# Mutating a minibinder against a FeoA-like domain

The target was the ferrous iron transporter FeoA-like domain-containing protein from a Gammaproteobacteria bacterium.

Target sequence: MFTGVNERMSSHPLSDTPVGQKVRLVAISGGKQLSRRLLALGLTVGSELEVLHHRGRGVVVAKQGNRVALGKGIAEKIHAVKLD

Starting binder sequence: MGEIKTYPVTRPDGRIAIISAIEIAKNLYDLKVEFDGKTYYFTAEVGGRALPKKGNPPMSKKLLDSFDLQIDAVIVSIRRGDTPESKRLKFID

Folding the sequences together gives this model.
């Protein structure tokens, strides 16, 4: 009998990420087109950012010298893990 | 009455919305959004929904929601003491 394979979800969408939480992006579920559009704004898998504010289902994040306002359809497709 | 602060907000395709804001009363802003050849006017309380003024060009719900989020980001930036040069604003929907 094998135990310990109950994997816990370790990532969550930015739309569910609390204000003030610092995170690392681990996946983008909107395909290569969304990934390209986010890259144009300086956001990729591996990026570290902080959630500054929620506005409805949209999210404002801080990354280095940028503030990025992510619409609801975008924020729910970006998955992150908590940093600390 | 505060001074007018102007923040460009850049999209992935390079289009820019120019958002100007002035605090006209405590925690209340007048806003002008210039985007895609049109000009839109709003008021917004801090923490509240941006309310379009009468006479704006027609806006779809998606466009209205996009401006509401961008206006929120501008107000957040202003209240944190950011300048357009120190913290660049970007938007994607």
């Amino acid at each position: 009998m094998f135990t310990g394979v109950n994997e816990r979800m370790s990532s969550h969408p930015l739309s569910d990420t609390p204000v003030g939480q610092k995170v690392r992006l681990v996946a983008i579920s909107g395909g290569k087109q969304l990934s390209r559009r986010l890259l144009a704004l300086g956001l990729t898998v591996g990026s570290e950012l902080e959630v500054l504010h929620h506005r409805g289902r949209g999210v404002v994040v801080a990354k280095q010298g940028n503030r990025v306002a992510l619409g609801k359809g975008i924020a729910e497709k970006i998955h992150a893990v908590k940093l600390d | 009455m505060g001074e007018i602060k102007t923040y460009p907000v850049t999209r992935p395709d390079g289009r820019i919305a120019i958002i100007s804001a002035i605090e006209i009363a405590k925690n209340l802003y007048d806003l002008k959004v210039e985007f895609d050849g049109k000009t839109y006017y709003f008021t917004a309380e801090v923490g509240g929904r941006a309310l379009p003024k009468k006479g704006n060009p027609p806006m779809s719900k998606k466009l209205l929601d996009s401006f509401d989020l961008q206006i929120d980001a501008v107000i957040v930036s202003i209240r944190r003491g950011d300048t357009p040069e120190s913290k660049r604003l970007k938007f994607i929907d």

All structures and mutation effects described here came from computational prediction, and none was measured.

## 1. K90V

Compared with its parent, the starting design, K90V was predicted to bind far more weakly. K90 lay in the binder's fifth strand, where it packed against target L41, N66 and V68 and hydrogen-bonded to N66. Valine kept the L41 contact and the backbone hydrogen bonds to target R67 and A69, but no longer reached N66 or V68. Elsewhere, binder P12 lost target R37, while binder V76 gained target L52. Lysine's long stem and polar tip probably both served this site, and valine has neither.

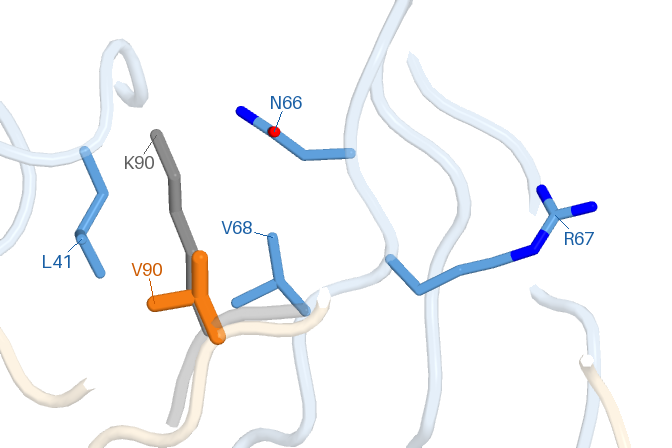
K90V beside target L41, N66, R67 and V68, with the old side chain gray, the new one orange and target residues blue. In every panel, a dashed line is a polar contact in that particular model; a bond that most other predictions lack is treated as absent in the text.

## 2. L89R

L89R appeared to hurt predicted binding badly. In the parent, this strand leucine rested against target R67, whereas the mutant could not be placed reliably on the target. Leucine can lie along the hydrocarbon part of an arginine, but a second arginine may have brought repulsion.

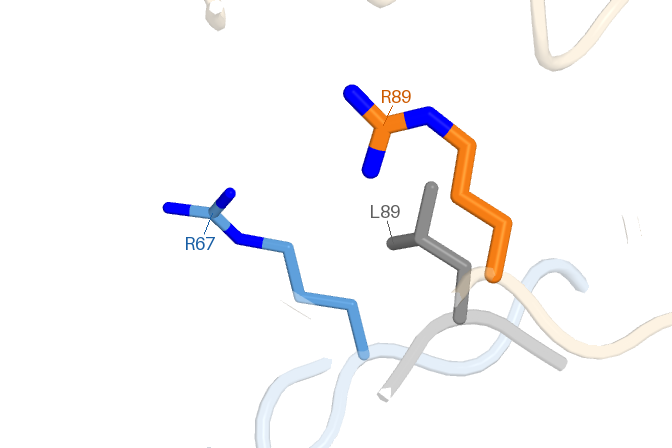
L89R beside target R67.

## 3. D93N

Predicted binding was severely impaired in the D93N mutant. D93, the binder's last residue, had hydrogen-bonded through its backbone to target R37, and the mutant had no dependable bound arrangement. Asparagine has the same backbone, so that bond alone did not explain the loss. Removing a negative charge near an arginine may have mattered.

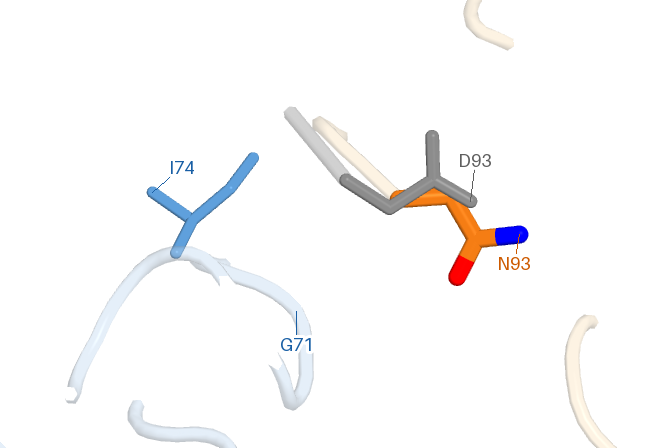
D93N beside target G71 and I74.

## 4. R80Y

Next to the parent, R80Y bound far worse in the prediction. R80, in the binder's helix, had packed on target L52 while sitting near the like charge of target R67. Tyrosine removed that charge, yet the mutant's placement became uncertain. A rigid ring may have fitted less well than a flexible chain.

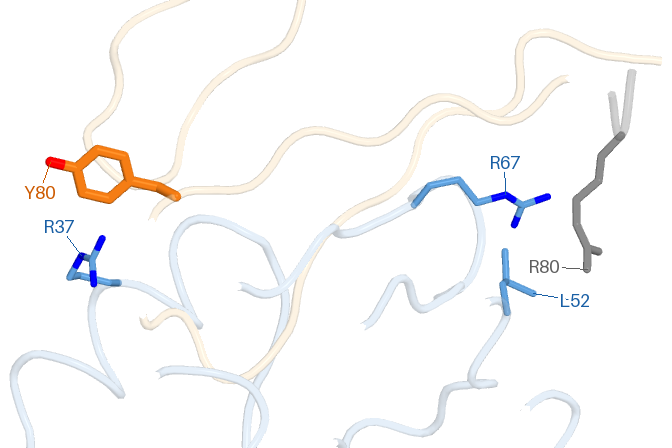
R80Y laid onto the parent's pose, with target R37, L52 and R67.

## 5. L69I

The affinity of L69I was estimated to be far below the parent's. From the binder's helix, L69 had touched target R55, G58, A69 and L70. Isoleucine kept all but L70. These side chains are equally large and similarly hydrophobic, so shape was the likely cause: isoleucine branches closer to the backbone and suits a helix somewhat less well.

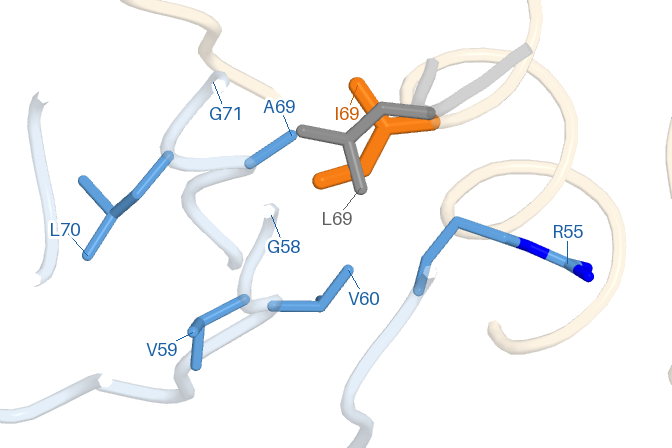
L69I among target R55, G58, V59, V60, A69, L70 and G71.

## 6. D82E

After D82E, the binder showed a predicted gain in affinity. Both acids at this loop position formed a salt bridge with target R67, so the contacts alone did not account for the gain. Glutamate's extra methylene may have allowed a more relaxed geometry. This mutant became the parent.

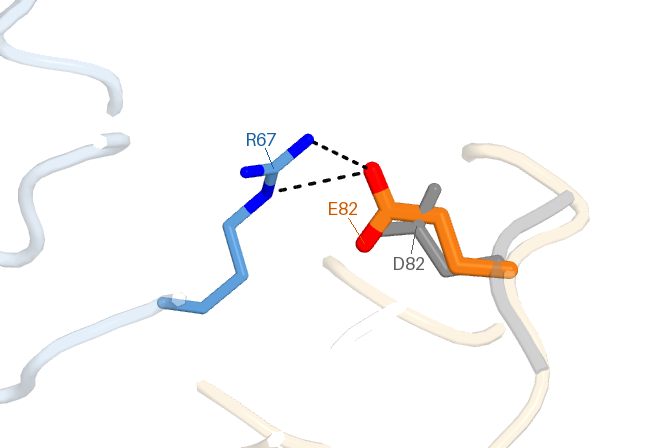
D82E beside target R67.

## 7. D72T

Against the new parent, D72T gave stronger predicted binding. In the binder's helix, D72 had hydrogen-bonded to target H53 and packed on target R55. Threonine swapped those roles, packing on H53 and hydrogen-bonding to R55, and binder V76 gained contact with target L52. Having both a methyl and a hydroxyl plausibly suited a site between a ring and a hydrogen-bond donor. The parent now carried D72T and D82E.

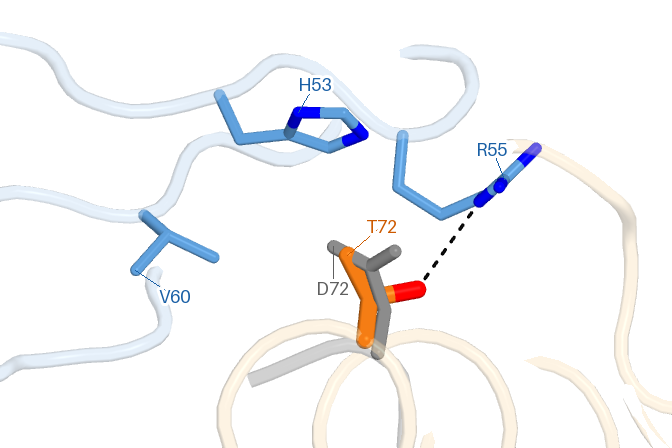
D72T beside target H53, R55 and V60.

## 8. R49Y

R49Y seemed to damage predicted binding greatly. R49, in a binder loop, had only grazed target R55. Tyrosine packed against it, but the backbone hydrogen bond from binder G47 to R55 disappeared. The ring may have disturbed the loop, and the added contact did not compensate.

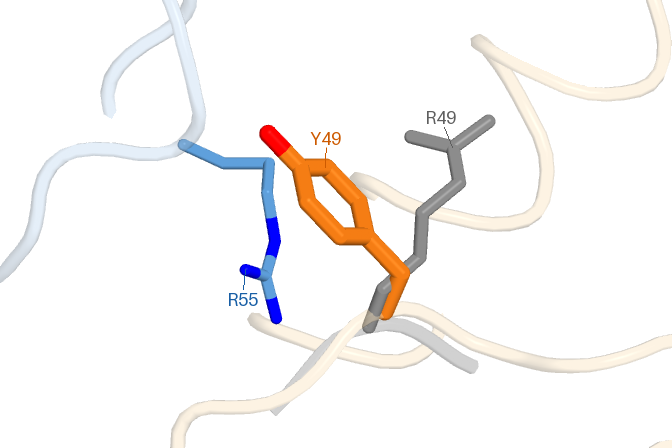
R49Y beside target R55.

## 9. K87R

Binding was predicted to be impaired by K87R. Both residues at this binder loop position packed on target G65 and R67, with their positive charge close to that of R67. The unchanged contacts offered no explanation, although arginine's broader tip may have been harder to accommodate.

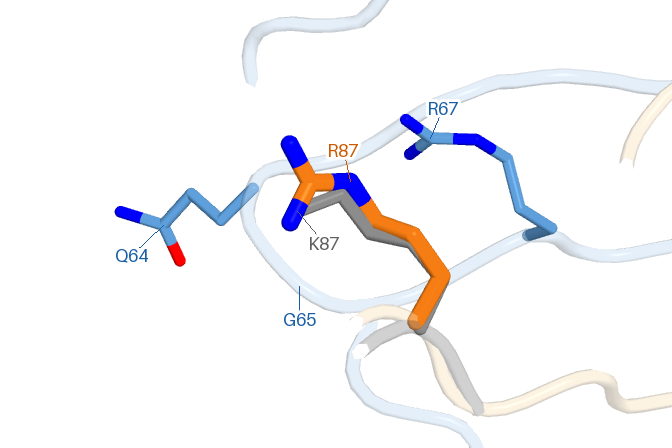
K87R beside target Q64, G65 and R67.

## 10. R88K

The R88K mutant was predicted to bind about as well as the parent. This strand position paired with target G65 and R67 through backbone hydrogen bonds, and lysine kept them. The exchange was probably tolerated because the main chain did the work here.

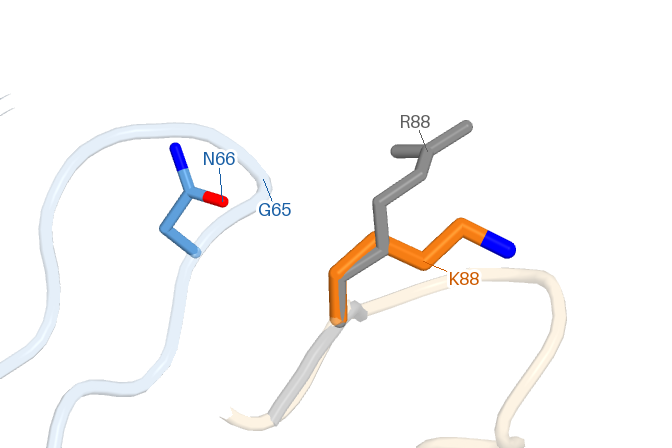
R88K beside target G65 and N66.

## 11. L69H

The estimated affinity of L69H fell far short of the parent's. Leucine had nestled against target R55, G58, A69 and L70, while histidine left no trustworthy model of the complex. A flat, polar ring was probably a poor substitute. Together with L69I, this suggested that the site depended on leucine's particular shape.

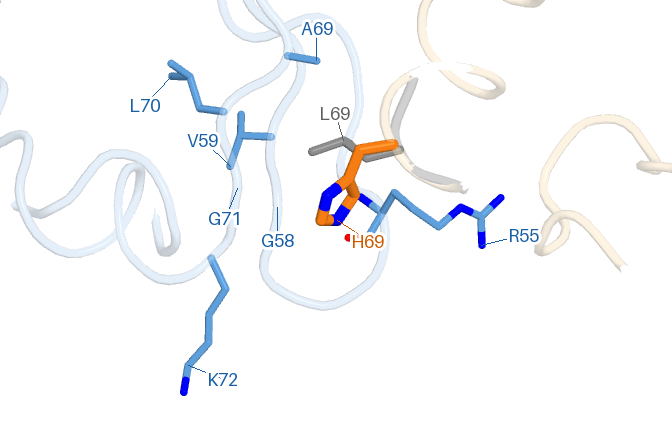
L69H laid onto the parent's pose, with target R55, G58, V59, A69, L70, G71 and K72.

## 12. T72N

T72N brought a large predicted loss in affinity. Asparagine packed on target R55 but kept neither threonine's hydrogen bond to it nor the contact with target H53. Binder D68, L69 and A73 also lost their packing on target R55, L70 and V60, respectively, as though the helix had shifted. Aspartate and threonine had each engaged both H53 and R55, which may be why both fared better.

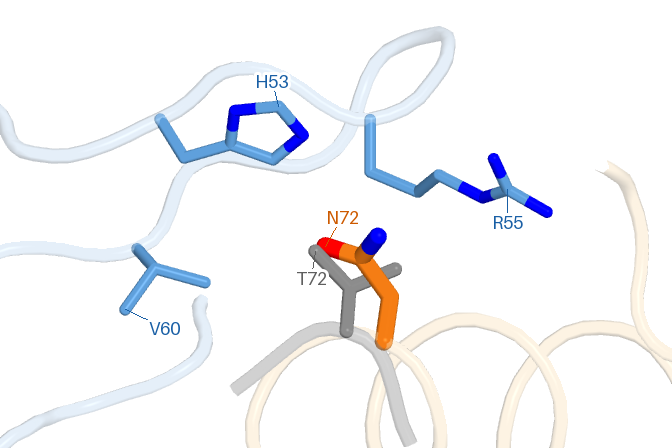
T72N beside target H53, R55 and V60.

## 13. G48T

G48T and the parent were roughly equivalent in predicted binding. This binder loop position hydrogen-bonded to target R55 through its backbone, with either residue. The neighboring bond from binder G47 to R55 was lost at no evident cost, so its loss was unlikely to be the whole explanation for R49Y. The parent kept glycine.

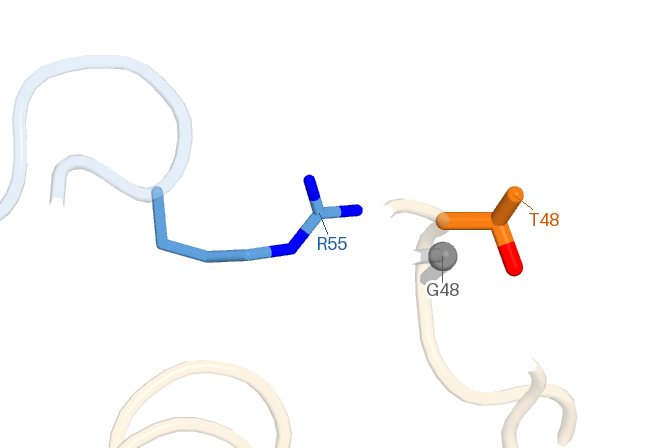
G48T beside target R55.

## 14. A73K

A73K appeared very harmful to predicted binding. A73 had sat on the binder's helix directly against target V60, and with lysine no convincing complex emerged. A site that fitted a methyl group probably had no room for a long, charged chain.

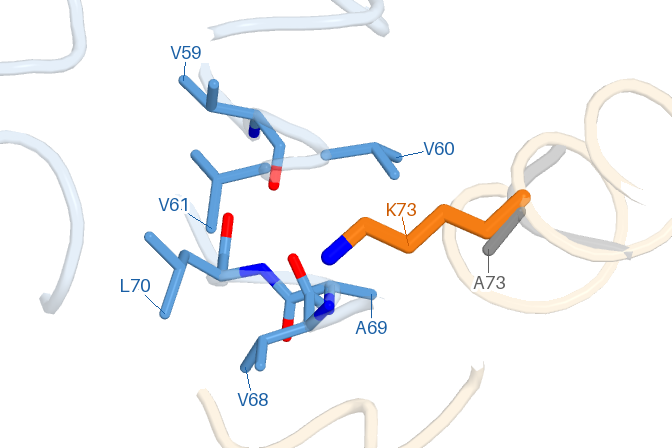
A73K laid onto the parent's pose, with target V59, V60, V61, V68, A69 and L70.

## 15. E82N

Modelled binding was impaired in the E82N mutant. The salt bridge to target R67 gave way to a glancing contact, and the binder's loop rearranged its interactions. Its G81 backbone hydrogen-bonded to R67, S86 packed on R67, and E85 took up the contact with target G65 that K87 lost. Binder R80 and K87 also no longer held their charges near R67. These changes apparently did not make up for the missing negative charge.

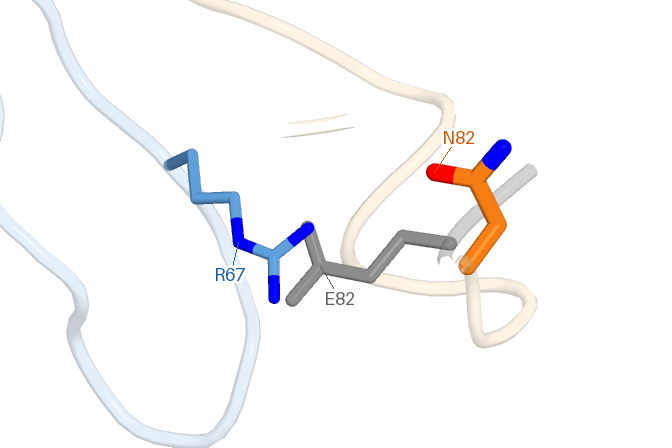
E82N beside target R67.

## 16. T10S

Next to the parent, T10S bound about equally well in the prediction. T10, in the binder's first strand, had only brushed target L41, and serine made no consistent contact with the target. The lost methyl had probably contributed little, and the parent was retained.

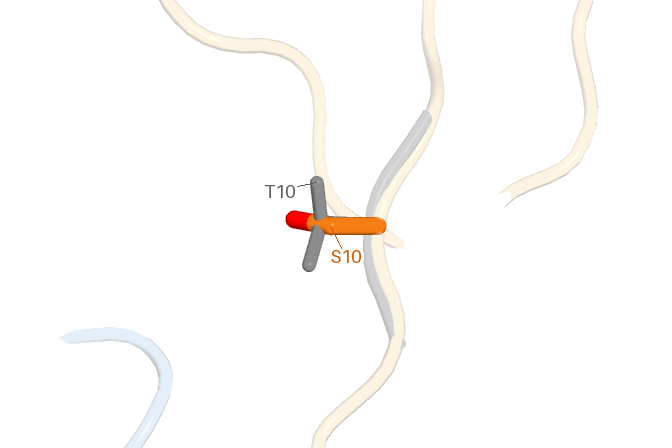
T10S, with no target residue close enough to be drawn.

## 17. D93Y

The affinity of D93Y was estimated to be lower than the parent's. Tyrosine packed on target G71, and the backbone hydrogen bond to target R37 was lost. Binder D68 and L69 lost their packing on target R55 and G58, respectively, and binder T72 lost its hydrogen bond to R55. Binder R88 gained a hydrogen bond to target N66, while binder R49 came near the like charge of R55. Both replacements of D93 removed an acidic side chain and lowered predicted affinity, although tyrosine cost less than asparagine.

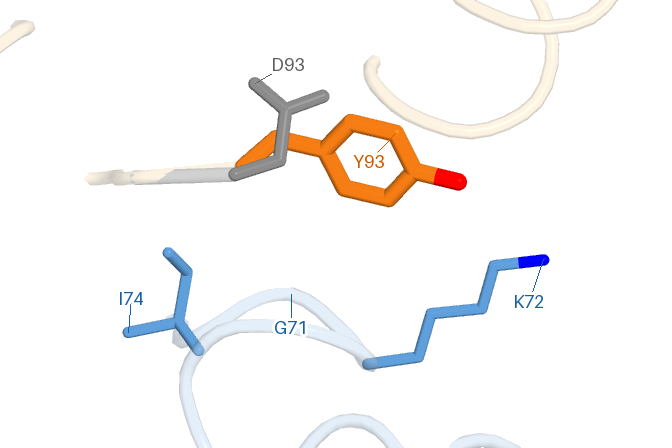
D93Y beside target G71, K72 and I74.

## The final design and what the target favors

The best design carried D72T and D82E, and it was predicted to bind far better than the starting design, with a confidently modelled interface.

Final binder sequence: MGEIKTYPVTRPDGRIAIISAIEIAKNLYDLKVEFDGKTYYFTAEVGGRALPKKGNPPMSKKLLDSFDLQITAVIVSIRRGETPESKRLKFID

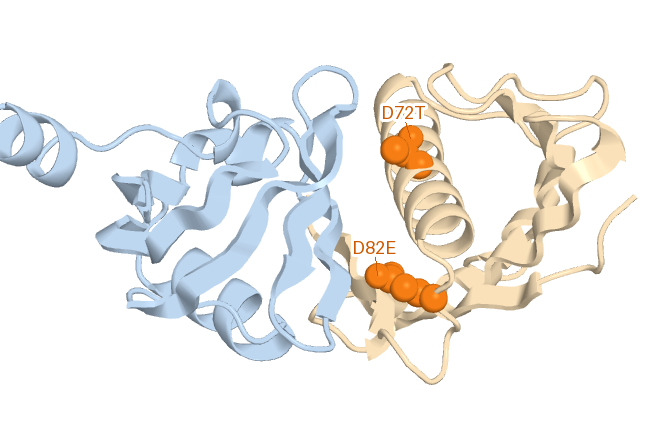
The final complex, with the target pale blue, the binder pale orange and the mutated side chains T72 and E82 as orange spheres.

The predictions favored a binder that laid a strand along target G65 to G71 and a helix across target L52, H53, R55 and V60. In the strand, position 88 worked through its backbone and accepted either arginine or lysine. L89 was preferred against target R67, and K90 supplied a long side chain with a polar tip for target L41, N66 and V68. Binder F91 on target A69, I92 among target R37, L38, L41, L70 and I74, and P12 on target R37 and L41 also contributed contacts, but were never mutated.

In the helix, the predictions favored leucine at 69, threonine at 72 between target H53 and R55, a small residue at 73 and arginine over tyrosine at 80. Acidic residues suited this arginine-rich surface: glutamate was best at 82 opposite target R67, aspartate was best at 93 near target R37, and the untested D68 formed a salt bridge with target R55.

The predictions argued against removing the acids at 82 and 93, adding positive charge at 73 or 89, shortening K90 to valine, or placing tyrosine at 49 or 80. Small changes were tolerated at 10 and 48, but even conservative mutations such as L69I and K87R lowered predicted affinity.